A protein surface that mixes oily side chains with many carboxylates poses an awkward problem: a binder has to cover the nonpolar parts without stranding charges away from water. The site here, on a DUF6881 domain-containing protein from Komagataeibacter, was of that kind, and the binder was a nanobody. All structures and binding changes described here were a model's predictions, not observations.

Target sequence: MFYLKCLWKHDFGSEQPNVIYCEFDGERTELRKIELYENGQYGVATGTVSTGDTHLADIAVPPLEAINQDPEFEAREITAAEFEGIWQACQP

Starting nanobody: QVKLEESGGGLVQAGGSLRLSCAASGRISSIRSMGWFRQTPGKERELVAAIYLRNGRTHYADSVKGRFTISRDNAKSTVYLQMNSLKPEDTAVYYCAARLRSYGQYYWGPGTQVTVSS

A model of the two together, with the target as the first chain:
Amino acid sequence: MFYLKCLWKHDFGSEQPNVIYCEFDGERTELRKIELYENGQYGVATGTVSTGDTHLADIAVPPLEAINQDPEFEAREITAAEFEGIWQACQP
Amino acid sequence: QVKLEESGGGLVQAGGSLRLSCAASGRISSIRSMGWFRQTPGKERELVAAIYLRNGRTHYADSVKGRFTISRDNAKSTVYLQMNSLKPEDTAVYYCAARLRSYGQYYWGPGTQVTVSS
Repeated sequence: MFYLKCLWKHDFGSEQPNVIYCEFDGERTELRKIELYENGQYGVATGTVSTGDTHLADIAVPPLEAINQDPEFEAREITAAEFEGIWQACQP
Repeated sequence: QVKLEESGGGLVQAGGSLRLSCAASGRISSIRSMGWFRQTPGKERELVAAIYLRNGRTHYADSVKGRFTISRDNAKSTVYLQMNSLKPEDTAVYYCAARLRSYGQYYWGPGTQVTVSS
């Protein structure tokens, strides 16, 4: 399993997420996603769950270097422990 | 997910005009921007024009500035590319693209041929 954290730098305030977390497999298929908004709201997605506007894409996660070529994004690899910590905090 | 459907391509004489359309369906809320890329055989796809769906901000390749205009109709989830003063070097397959809001993944349309004869 692989995990990323992506900052999205935009001027849309709380209408769009500003932090995205993703769990993906060796084929770069999204398995779980978390989108955080600056007002403290969030959305989550799995293969069977989708809250708010948060959905898994059916296309591969781009390489980190490709994501980071866009100045609106800042992405890095994270640990499973970091992802799971955020995931558990977003569960009811 | 997102599906893109292009129309409006074809054959036109140099100096003429064409208007491309691209309709998006599926999870429209996941789309940050839409636009067109074009590709000639043996070359990489190049960005032609793009528009942000929420605020309408546009971007154009230098080779098309002043001749092409991208616009949107958010009620129909459709973007348009008005191509004026067409030149033979504009001949290419034009691909509609939708760029997602998360980390910028692309959905691609099937492409439409634009041929500009001299």

Numbering ran sequentially along each chain, not by an antibody scheme. Every swap was in the binder, and each candidate was built on and compared with the current lead, initially the starting nanobody.

The first candidate combined arginine 27 to lysine, tyrosine 52 to proline and arginine 99 to tyrosine, and was predicted to be far less able to bind. Arg27 (CDR1) had rested on target His55, Tyr52 (CDR2) had hydrogen-bonded to target Glu72, and Arg99 (CDR3) had paired with target Asp70. No reliable pose emerged, so the cause could not be assigned.

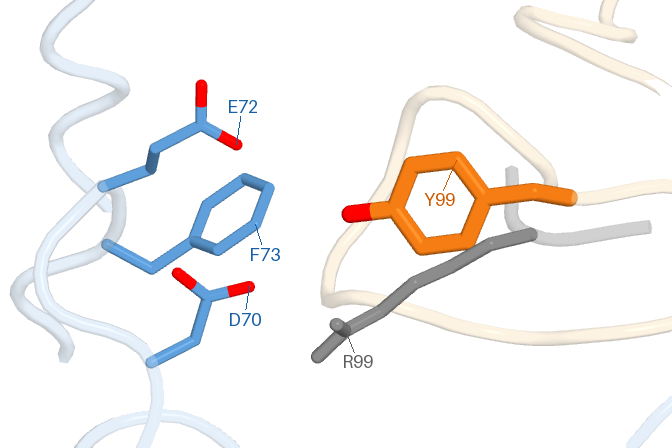
Arginine 99 to tyrosine near target Asp70, Glu72 and Phe73, with the old side chain gray, the new one orange and target residues blue. Throughout, dashed lines are the polar contacts of just the one model drawn; some don't hold up in repeat predictions, and the text doesn't count them.

Given tyrosine 103 to lysine, the model expected greatly diminished binding. This CDR3 ring had nestled among target Leu4, Cys6, Ile20, Cys22, Val61, Pro62 and Ile67 while hydrogen-bonding to Glu30. The variant could not be placed confidently, probably because a flexible, charged chain was a poor filling for so oily a pocket.

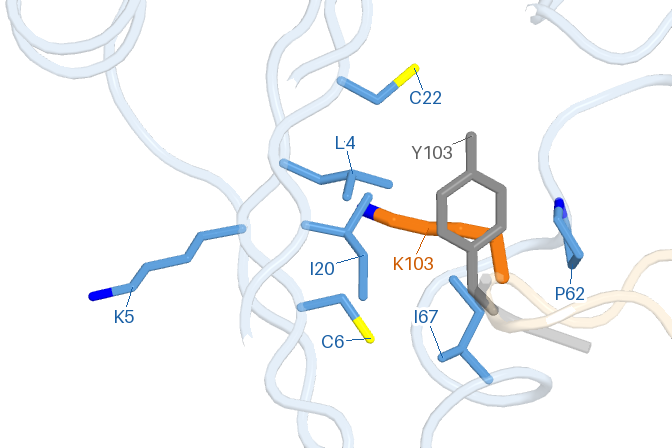
Tyrosine 103 to lysine, laid onto the earlier pose, near target Leu4, Ile20, Pro62 and Ile67.

Arginine 32 to tyrosine, in CDR1, strengthened predicted binding and became the current lead. Arginine had touched target Trp8 and Phe73 and formed salt bridges with Asp70 and Glu72; tyrosine lay against Trp8, Phe12 and Gln16. Aromatic packing apparently outweighed the lost ion pairs, including binder Arg99's link to target Asp70.

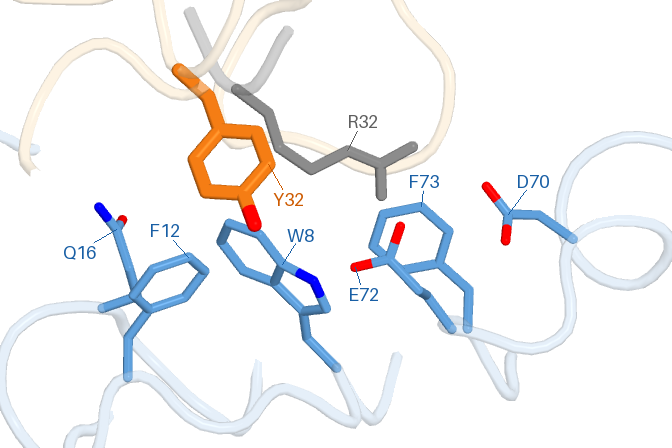
Arginine 32 to tyrosine among target Trp8, Phe12, Gln16, Asp70 and Glu72.

Leucine 100 to isoleucine with serine 102 to phenylalanine was thought to leave the nanobody about as able to bind, and was not kept. Position 100 made little contact either way. Phe102 traded serine's hydrogen bond to target Lys33 for packing on Glu30, Ala57 and the Ile59 to Pro62 stretch. Binder Tyr103 and Gln105 lost hydrogen bonds, perhaps cancelling the gain.

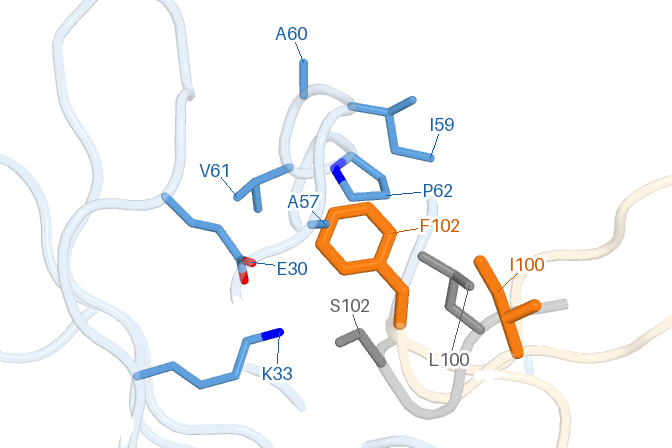
Serine 102 to phenylalanine and leucine 100 to isoleucine near target Glu30, Lys33 and Ile59.

Given tyrosine 103 to arginine, glycine 104 to alanine and tyrosine 107 to methionine, expected binding fell sharply. Gly104 had only grazed target Phe73, whereas Tyr107 had hydrogen-bonded to target Asp58 and covered Ile59. No trustworthy pose remained. Putting charge in Tyr103's pocket was a plausible cause, though not isolated here.

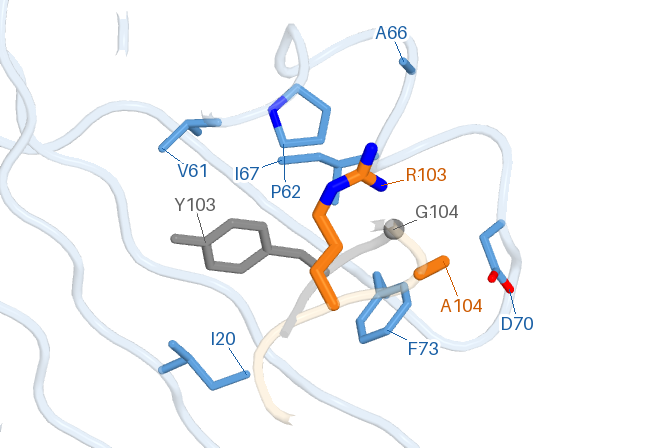
Tyrosine 103 to arginine and glycine 104 to alanine, laid onto the earlier pose, near target Ile20, Ile67 and Phe73.

Tyrosine 52 to phenylalanine plus arginine 101 to tyrosine weakened predicted binding. Phe52 still met target Phe12. Arg101, however, had packed on target Trp8 and Pro17, paired with Glu35 and Asp53, and hydrogen-bonded to Gln16 and Tyr37. Tyr101 lay on target Ala57 and Ile59 instead and the pose shifted, suggesting that the arginine had helped position the nanobody.

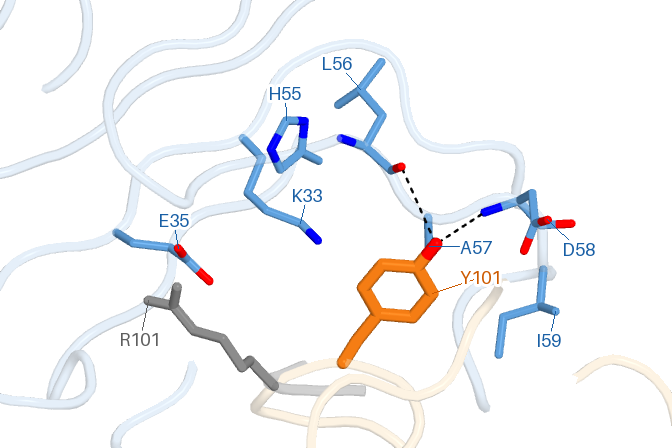
Arginine 101 to tyrosine near target Glu35, Ala57 and Ile59.

A candidate with arginine 99 to histidine, serine 102 to proline and tyrosine 107 to phenylalanine was predicted to bind far less well. The old side chains had made polar links to target Glu72, Lys33 and Asp58, respectively. The model found no convincing pose; losing those links or constraining CDR3 with proline might have been responsible.

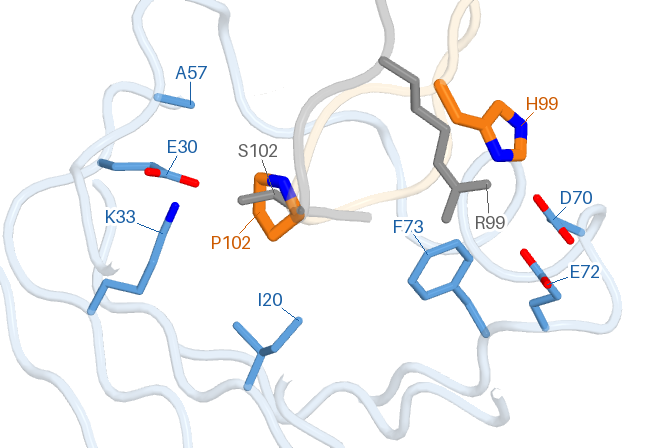
Serine 102 to proline and arginine 99 to histidine near target Lys33, Asp70 and Glu72.

With leucine 100 to serine and serine 102 to aspartate, the model expected improved binding, and this became the current lead. Ser100 had no lasting contact. Asp102 turned the hydrogen bond with target Lys33 into a salt bridge and touched Ala57, while binder Arg99 regained target Asp70. These ion pairs seemingly outweighed Asp102's closeness to the like-charged target Glu30.

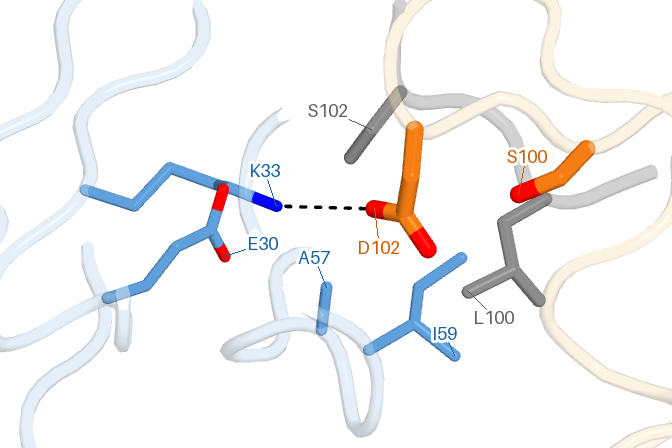
Serine 102 to aspartate and leucine 100 to serine near target Glu30, Lys33 and Ala57.

Asparagine 55 to tyrosine alongside arginine 99 to histidine lowered predicted affinity. Tyr55, in CDR2, gained packing on target Glu15, but the shorter, mostly neutral His99 lost arginine's salt bridges to target Asp70 and Glu72. Binder Tyr103 also lost some pocket contacts.

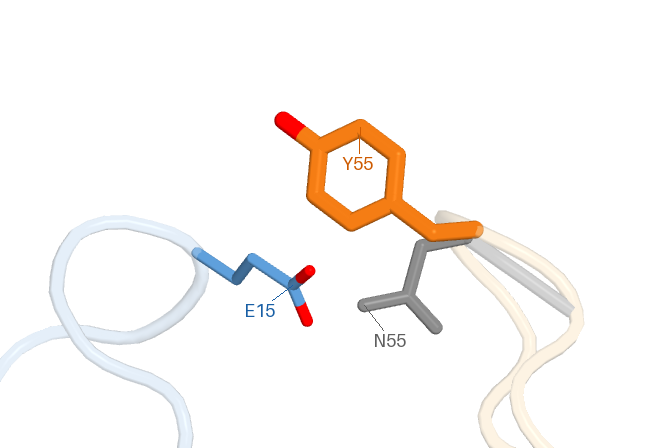
Asparagine 55 to tyrosine beside target Glu15, with the old binder laid onto the new pose.

The tyrosine 32 to aspartate, arginine 99 to histidine variant was thought to be less able to bind. Asp32 kept target Trp8 but lost Phe12, and His99 hardly reached target Asp70 and Glu72. Together the swaps made the binder more negative beside an acidic patch, a likely liability.

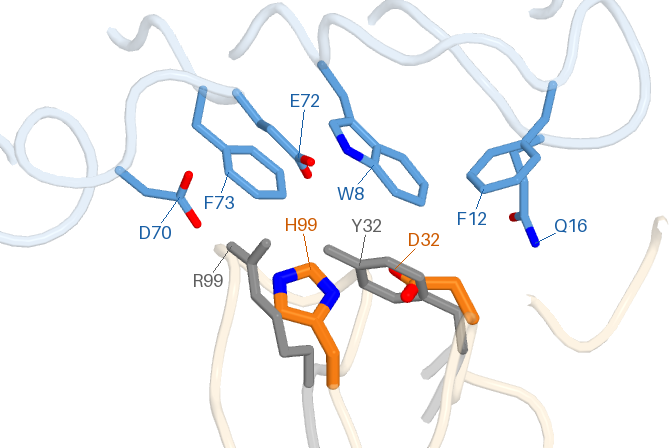
Tyrosine 32 to aspartate and arginine 99 to histidine near target Trp8, Phe12, Asp70 and Glu72.

Given asparagine 55 to histidine alone, expected binding was essentially unaltered, and the current lead stood. Asparagine had brushed target Phe12 and Glu15; histidine settled against Phe12, apparently to little effect.

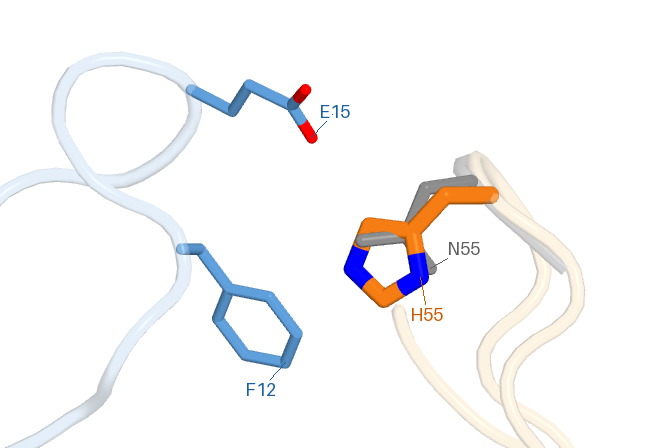
Asparagine 55 to histidine near target Phe12 and Glu15.

Tyrosine 52 to glutamate with arginine 57 to serine left predicted binding about as it was, and neither was retained. Glu52 packed on target Phe12 as tyrosine had, and Ser57 gave up only glancing contact with target Asp11 and Phe12. These CDR2 positions seemed tolerant in this background.

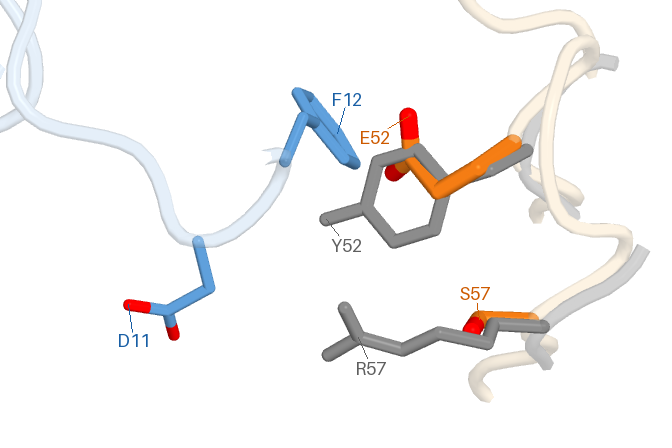
Tyrosine 52 to glutamate and arginine 57 to serine near target Asp11 and Phe12.

Arginine 54 to tyrosine together with arginine 99 to lysine was predicted to leave the nanobody better able to bind, making a new current lead. Position 54 exchanged a salt bridge to target Asp53 for packing on Phe12 and Gln16 and a hydrogen bond to Gln16. Lys99 preserved the pairing with target Asp70 and Glu72, and binder Tyr32 and Tyr52 gained hydrogen bonds to Glu72. Either swap could have contributed.

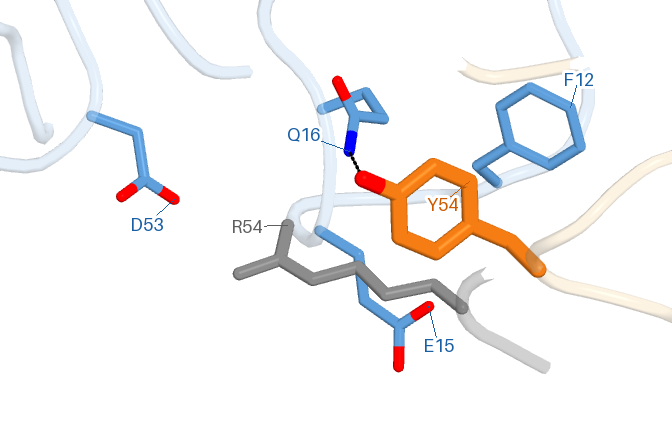
Arginine 54 to tyrosine near target Phe12, Gln16 and Asp53.

For tyrosine 32 to phenylalanine with serine 100 to glutamate, the model expected much poorer binding. Tyr32 had spanned target Trp8, Phe12, Glu72 and Phe73; Phe32, lacking the hydroxyl that bonded to Glu72, retained only Trp8. Glu100 scarcely touched the target but brought negative charge toward an acidic surface, so both were suspects.

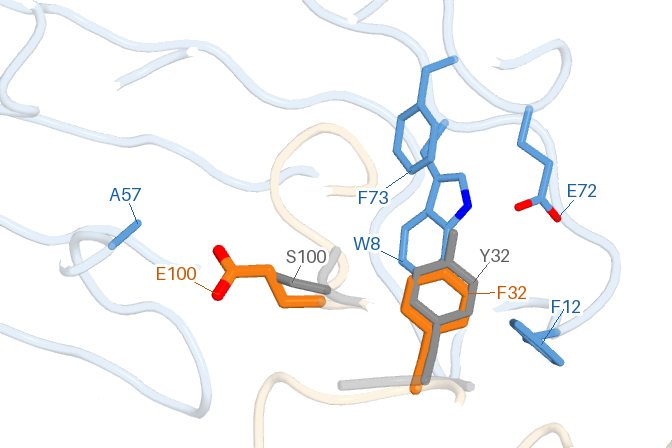
Tyrosine 32 to phenylalanine and serine 100 to glutamate near target Trp8, Ala57, Glu72 and Phe73.

Serine 29 to threonine, isoleucine 31 to valine and tyrosine 54 to phenylalanine strengthened predicted binding, and all three entered the current lead. The two CDR1 positions had little or no target contact before or after. Phe54 stayed on target Phe12 and Gln16 without tyrosine's hydrogen bond. The contacts did not explain the gain.

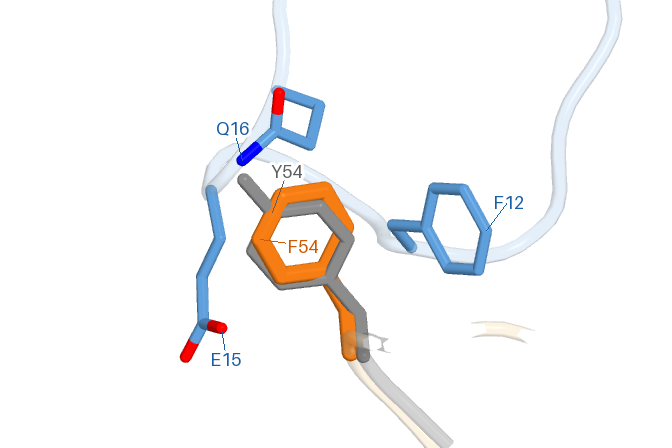
Tyrosine 54 to phenylalanine near target Phe12, Glu15 and Gln16.

Aspartate 102 to tyrosine was thought to make the nanobody less able to bind. The ring packed on target Ala57 and Ile59 but forfeited the salt bridge to Lys33. That pairing appeared to be worth more than the added packing and the relief from target Glu30 and Glu35.

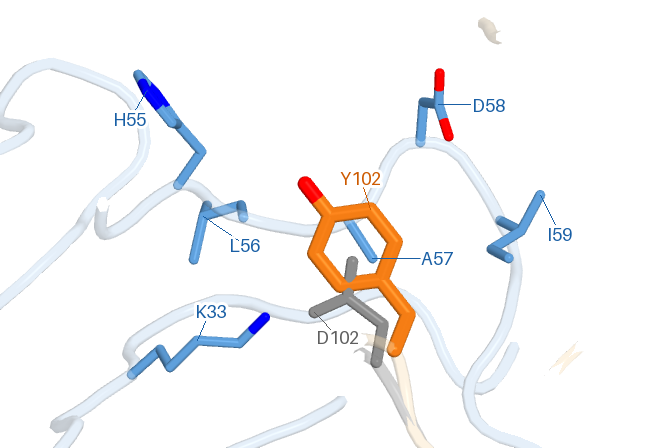
Aspartate 102 to tyrosine near target Lys33, Ala57 and Ile59.

Given tyrosine 32 to leucine, tyrosine 103 to arginine and glutamine 105 to valine, expected binding was greatly diminished. Leu32 held only target Trp8. Arg103 paired with target Glu30 but sat near the positive Lys33 and lost much of the pocket. Val105 kept target Ile59 and Pro62 but could not hydrogen-bond to Ala60's backbone. Any of these losses might have mattered.

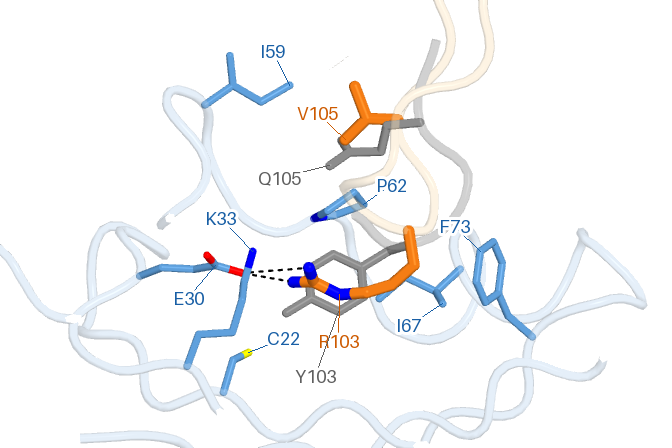
Tyrosine 103 to arginine and glutamine 105 to valine near target Glu30, Lys33, Ile59 and Pro62.

Phenylalanine 54 to serine with arginine 101 to isoleucine severely weakened predicted binding. Ser54 touched target Phe12 but no longer Gln16. Ile101 retained only target Trp8, having no charged tip to pair with Glu35 or hydrogen-bond to Gln16 and Asp53's backbone.

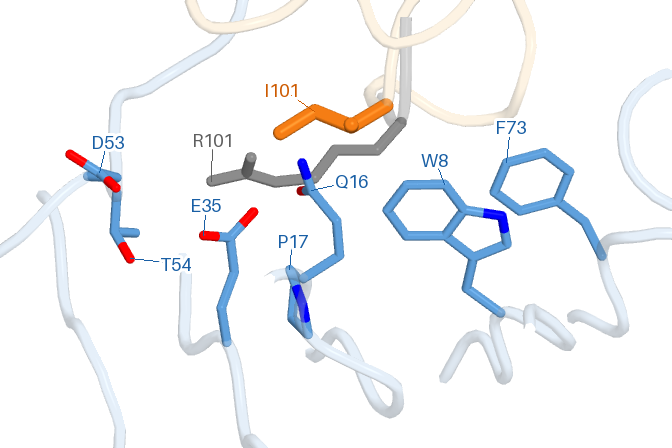
Arginine 101 to isoleucine near target Trp8, Gln16, Glu35 and Asp53.

The best design overall carried Thr29, Val31, Tyr32, Phe54, Lys99, Ser100 and Asp102. It had a confidently modelled interface and was predicted to bind far better than the starting nanobody.

Final nanobody: QVKLEESGGGLVQAGGSLRLSCAASGRITSVYSMGWFRQTPGKERELVAAIYLFNGRTHYADSVKGRFTISRDNAKSTVYLQMNSLKPEDTAVYYCAAKSRDYGQYYWGPGTQVTVSS

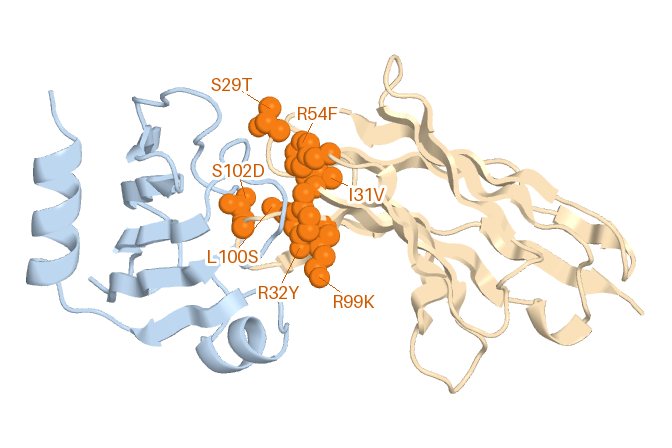
The final complex, with the target pale blue, the binder pale orange and side chains that differ from the start as orange spheres.

For this target, the predictions favored an interface centered on CDR3. Binder Tyr103 filled the pocket around target Leu4, Ile20, Pro62 and Ile67 and hydrogen-bonded to Glu30. Binder Arg101 joined packing on target Trp8 to pairing with Glu35. A long cation at binder position 99 matched target Asp70 and Glu72, and aspartate at 102 matched Lys33. Binder Gln105 and Tyr107 supplied hydrogen bonds and packing along the target loop from Asp58 to Pro62. Outside CDR3, the model preferred tyrosine at 32 and an aromatic ring at 54, covering target Trp8, Phe12 and Gln16, while binder positions 52, 55 and 57 accepted some change.

The clearest things to avoid, each tested alone, were lysine at 103, tyrosine in place of Asp102 and a return to arginine at 32. Candidates with arginine at 103, histidine at 99, an uncharged residue at 101 or another replacement for Tyr32 also had poorer predicted binding, although those swaps always came with others.